Mutating a minibinder against a metal-dependent phosphohydrolase

The target was a metal-dependent phosphohydrolase from Gammaproteobacteria.

Target sequence: MACWALANYFKLDLNIETLLKLALVHDLGEIDAGDTFLYAKDRTAAHHAERQCLQRLAGHPGNTISDLTELWEVQELGHSKEATLLKTVDRLLPFLLNISNEGKPWKENNVTKSQVSGAHAFIAETFPEIHQWVMHNIDEAVAKGWLSDD

Starting binder: MSKEERRRILEEMKRNFDPNSDEDVIRRDATMIRLLSQPQDFDELMEILIYHEILVQRRREALRRRANQ

All structures and binding changes described here were predicted by computation, and none was observed experimentally.

The first variant combined M32W, L36N and Q40F and was predicted to weaken binding. In the binder's second helix, W32 kept methionine's contact with target M1 and added A5, but N36 only grazed A5, where leucine had covered both. Loop position 40 made no lasting contact either way, and binder D29 and F42 lost target M1 and L6, respectively. Putting a polar amide on a hydrophobic patch was a plausible cost, though the mutations were not separated.

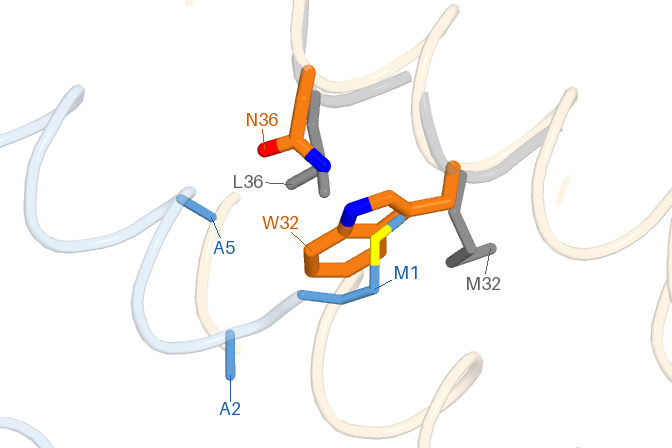
M32W and L36N near target M1, A2 and A5, with old side chains in gray, new ones in orange and target residues in blue. Dashes in these pictures mark polar contacts in a single prediction; the text goes by what most predictions agree on, which may be fewer bonds.

I33A, Q40R and L45Y together gave a large predicted loss. Binder I33 had rested on target M1 and L45, in the third helix, on Y9, while Q40 had no stable partner. The variant could not be placed on the target with confidence, so there were no reliable new contacts to explain the result.

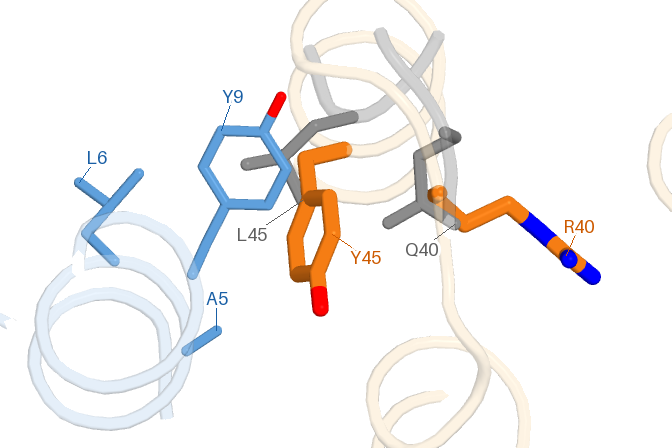
L45Y and Q40R, with target A5, L6 and Y9.

M32F left predicted binding about the same. Phenylalanine lay against target M1 as methionine had, and the ring found no additional partner. The starting design remained the incumbent.

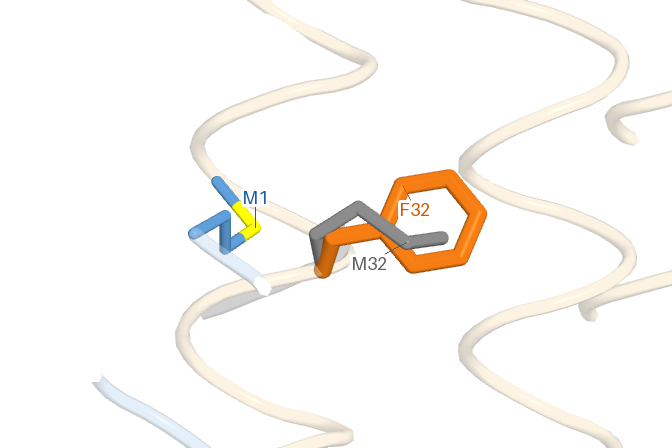
M32F beside target M1.

F42L was predicted to strengthen binding and became the incumbent. At the beginning of the binder's third helix, phenylalanine had touched target L6, Y9, F10, I130 and W133. Leucine kept Y9, F10, W133 and the backbone hydrogen bond to Y9, while binder L45 picked up L6. The smaller hydrophobic side chain may have settled more comfortably among the aromatic rings, even though it reached less of the target.

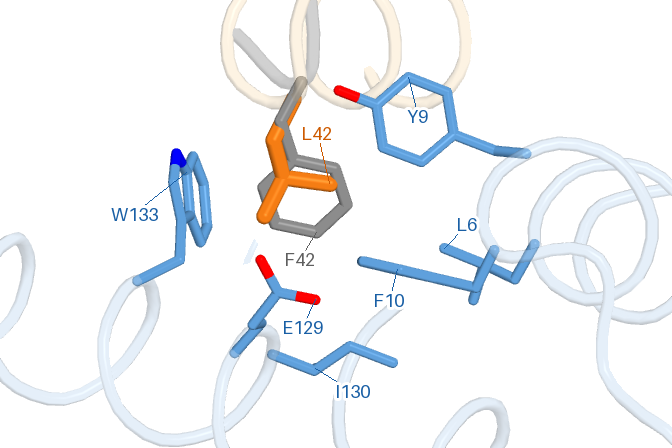
F42L among target L6, Y9, F10, E129, I130 and W133.

With L36F there was no appreciable predicted change, and it was not kept. The ring covered target M1 and A5 just as leucine had. Elsewhere, binder L49 gained target L96 and binder M32 lost M1.

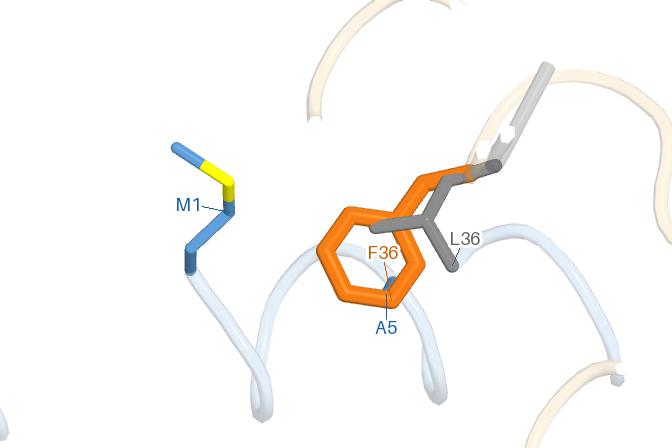
L36F with target M1 and A5.

I33V was also neutral in the prediction. Valine still reached target M1 from the second helix, so isoleucine's extra carbon appeared dispensable.

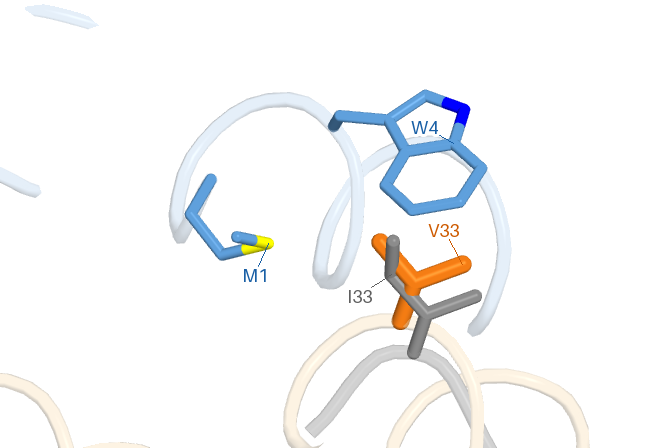
I33V near target M1 and W4.

P39F made a much poorer predicted binder. Both proline and phenylalanine lay against target Y9 from the loop between the binder's second and third helices, so the contacts did not explain the loss. A bulky ring may have been hard to accommodate in that turn.

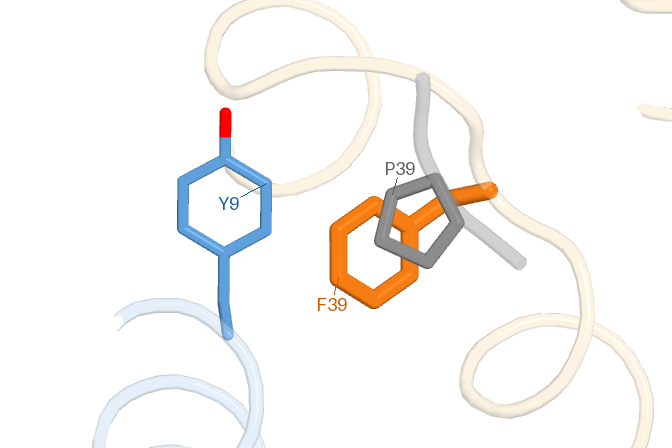
P39F next to target Y9.

P39T had essentially no effect on predicted binding. Threonine kept the contact with target Y9, although binder M32 lost M1. This suggested that the trouble with phenylalanine had been its size or shape rather than the removal of proline. The incumbent retained P39.

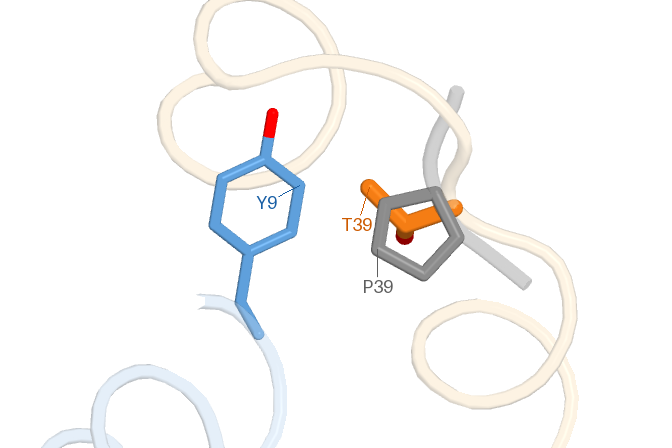
P39T next to target Y9.

D29A brought a predicted loss. Aspartate, in the second helix, had packed against target M1, whereas alanine held no persistent contact. Binder M32 also lost M1, and L45 lost target L6. The aspartate may have helped seat this helix, although no salt bridge or hydrogen bond pointed to a role for its charge.

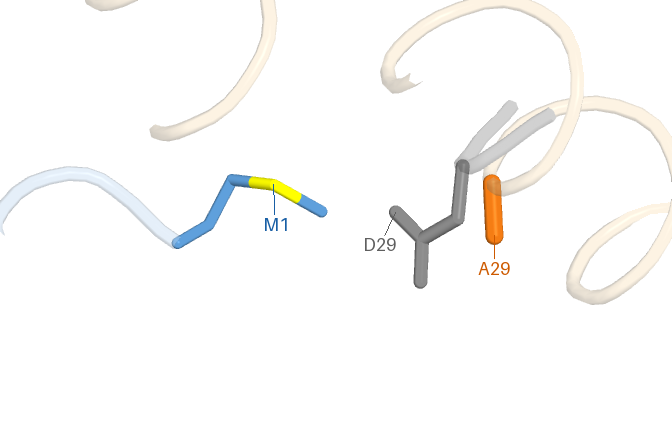
D29A beside target M1.

Predicted binding was about level after I33F. Phenylalanine kept isoleucine's contact with target M1 and extended to W4, but reaching this extra aromatic surface brought no evident benefit.

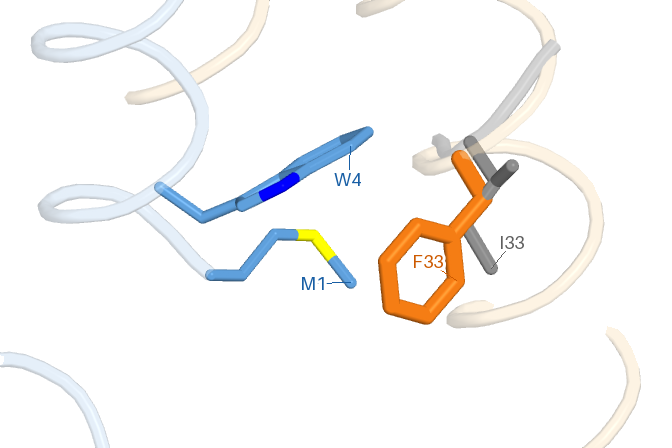
I33F with target M1 and W4.

L10A produced a predicted gain and joined F42L in the incumbent. Position 10 lay in the binder's first helix, and neither leucine nor alanine engaged the target consistently, so the interface offered no explanation. Alanine favors helices, and an indirect effect on the binder's own fold was possible.

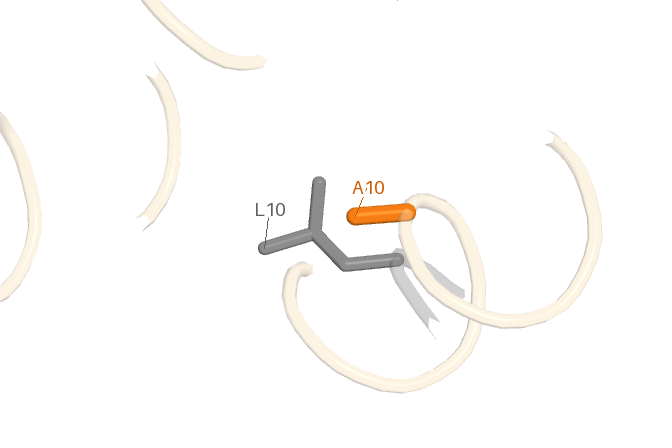
L10A, with no target residue close enough to be drawn.

L36F, now on the L10A background, again made no real difference to predicted binding. Phenylalanine took over leucine's contacts with target M1 and A5, and binder L49 again gained target L96. This time M32 lost nothing, yet the larger side chain still offered no advantage, and L36 stayed.

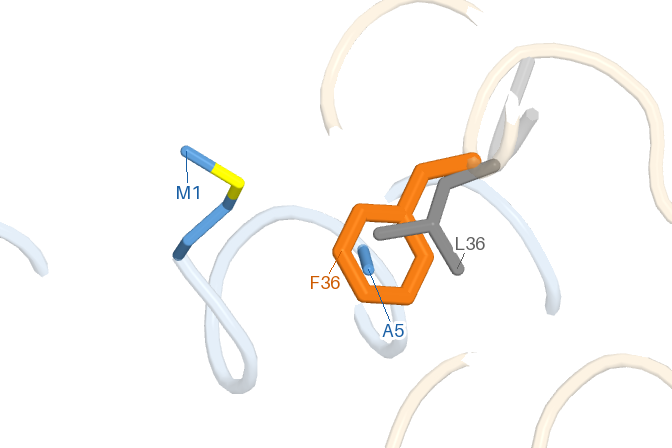
L36F against target M1 and A5.

L42Q was predicted to weaken binding severely. Glutamine preserved the backbone hydrogen bond to target Y9 and the packing on Y9 and W133, but lost F10. Binder D43 lost its hydrogen bond to target W133, and binder D29 and L36 came off M1. New contacts from binder L45, L49 and I50 to target W133, L96 and S100, respectively, did not compensate. The likely problem was a polar amide in an aromatic site, where it would shed water without finding good replacement partners.

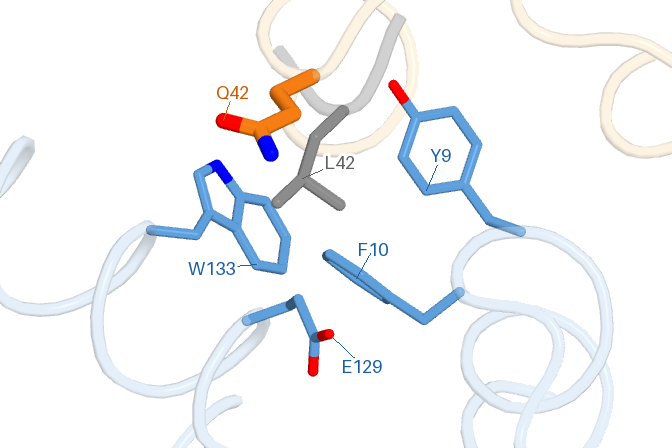
L42Q among target Y9, F10, E129 and W133.

The variant carrying I33A, L42F and E44D was a poorer predicted binder. A33 only brushed target M1, where isoleucine had packed, and third-helix position 44 had no regular target partner as either acid. Restoring F42 recovered target L6 and I130. The loss agreed with the earlier preference for leucine at 42, but the other mutations could have contributed.

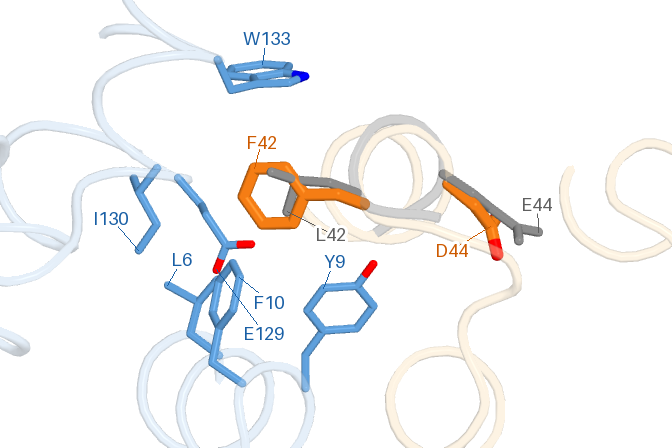
L42F and E44D, with target L6, Y9, F10, E129, I130 and W133.

Combining L36Q, D41G and L45I gave a predicted loss. Q36 kept target A5 but gave up M1, I45 kept Y9 but gave up L6, and loop position 41 skimmed Y9 before and after. Binder L49 gained target L6 and L96, while D29 lost M1. As in the first variant, a polar residue at 36 accompanied thinner coverage of M1, without being isolated as the cause.

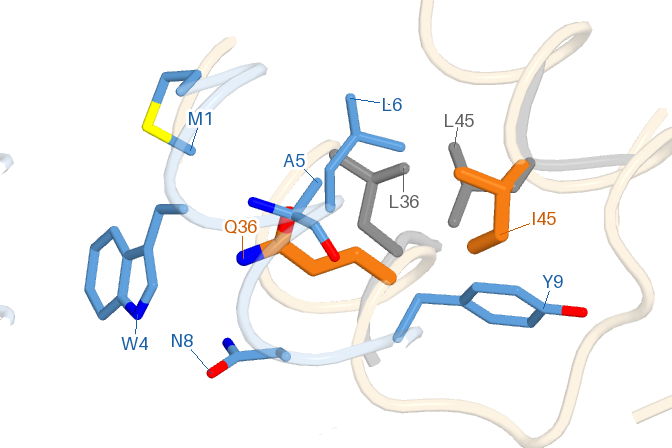
L36Q and L45I near target M1, W4, A5, L6, N8 and Y9.

E53W was predicted to weaken binding. From the third helix, glutamate and tryptophan both packed on target L93 and L97, so the contacts left the result unexplained. Tryptophan might seem the natural partner for leucines, but glutamate can lay its methylenes against them and leave its charge in water, and the rigid indole may have fitted less well.

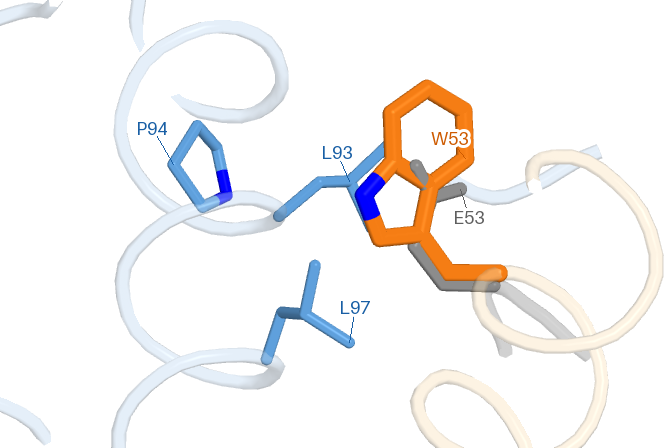
E53W with target L93, P94 and L97.

I33A, Q40S and I50M together made a better predicted binder, and all were carried into the incumbent. A33 retained only a marginal touch on target M1, and S40, like glutamine, had no settled contact. In the third helix, M50 kept isoleucine's packing on target L96 and added S100, while binder I54 gained S100 and M46 lost L96. Methionine's longer, flexible chain may have suited this surface, but the gain could be assigned only to the set.

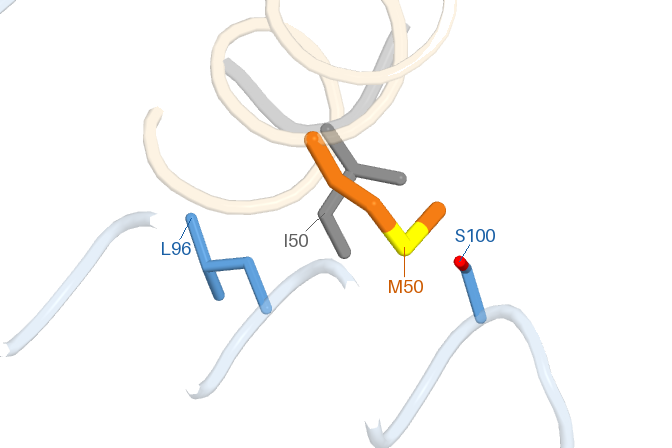
I50M against target L96 and S100.

A33Y caused no clear change in predicted binding. Tyrosine packed on target W4 in place of alanine's faint contact with M1. As with phenylalanine, reaching W4 earned nothing discernible, and A33 was retained.

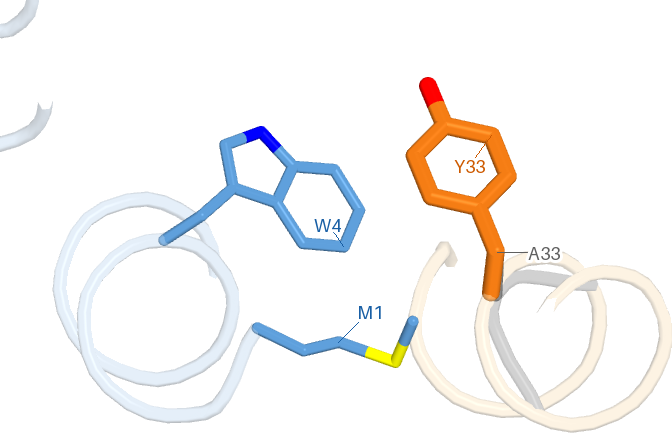
A33Y near target M1 and W4.

L45V left predicted binding much as it was and was not adopted. Valine maintained leucine's contact with target Y9, while binder L49 gained L6 and A33 packed more fully on M1. Those adjustments may have offset the shorter side chain.

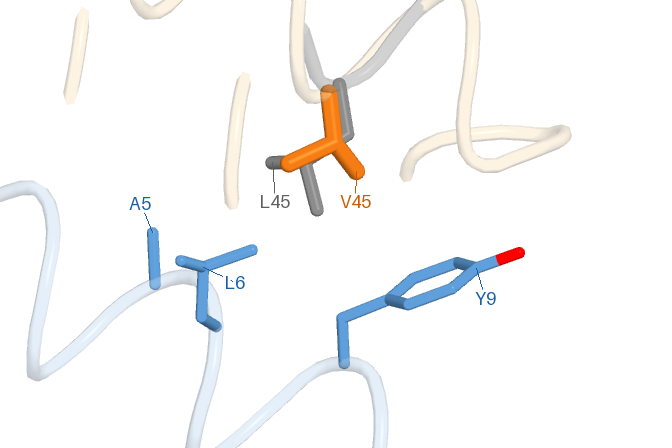
L45V with target A5, L6 and Y9.

The best design overall carried L10A, I33A, Q40S, F42L and I50M. It was a far better predicted binder than the starting design, and its interface was modelled with confidence.

Final sequence: MSKEERRRIAEEMKRNFDPNSDEDVIRRDATMARLLSQPSDLDELMEILMYHEILVQRRREALRRRANQ

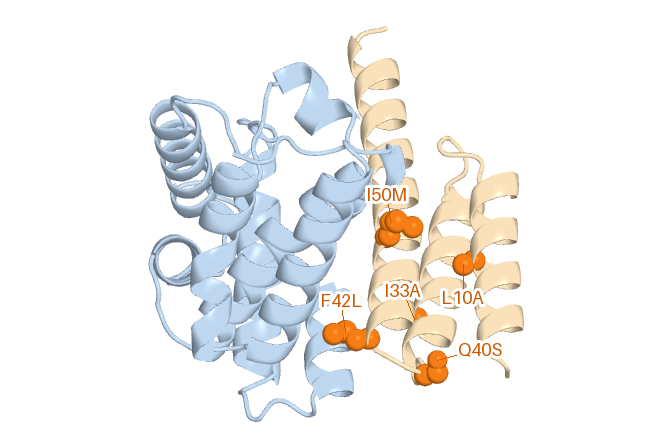
The final complex, with the target in pale blue, the binder in pale orange and side chains that differ from the start as orange spheres.

Against this target, the predictions favored a largely hydrophobic face on the binder's third helix, with fit mattering more than bulk. The clearest preference was at binder position 42, against target Y9, F10 and W133, where leucine beat phenylalanine and glutamine was strongly disfavored. Further along, binder position 45 accepted leucine or valine against Y9, and methionine at 50, on target L96 and S100, belonged to a favorable combination. Glutamate was preferred to tryptophan at 53, against target L93 and L97.

Several binder residues supported the modelled interface without being varied. M46 packed on target L92 and W133, L49 on A2, H52 on M1, I54 on S100 and Q57 on L97. D43 hydrogen-bonded to target W133, and R60 formed salt bridges with target E30 and D35.

Around the target's N-terminus, the predictions favored keeping binder D29 and a hydrophobic residue at 36, where amides appeared only in poorer combinations. Binder position 33 was permissive, and aromatic rings at 32, 33 or 36 added no predicted strength on their own. Loop position 39 suited a compact proline or threonine, and alanine was favored at 10, away from the interface. The changes to avoid were a polar amide at 42, large rings at 39 or 53, and trimming D29 to alanine.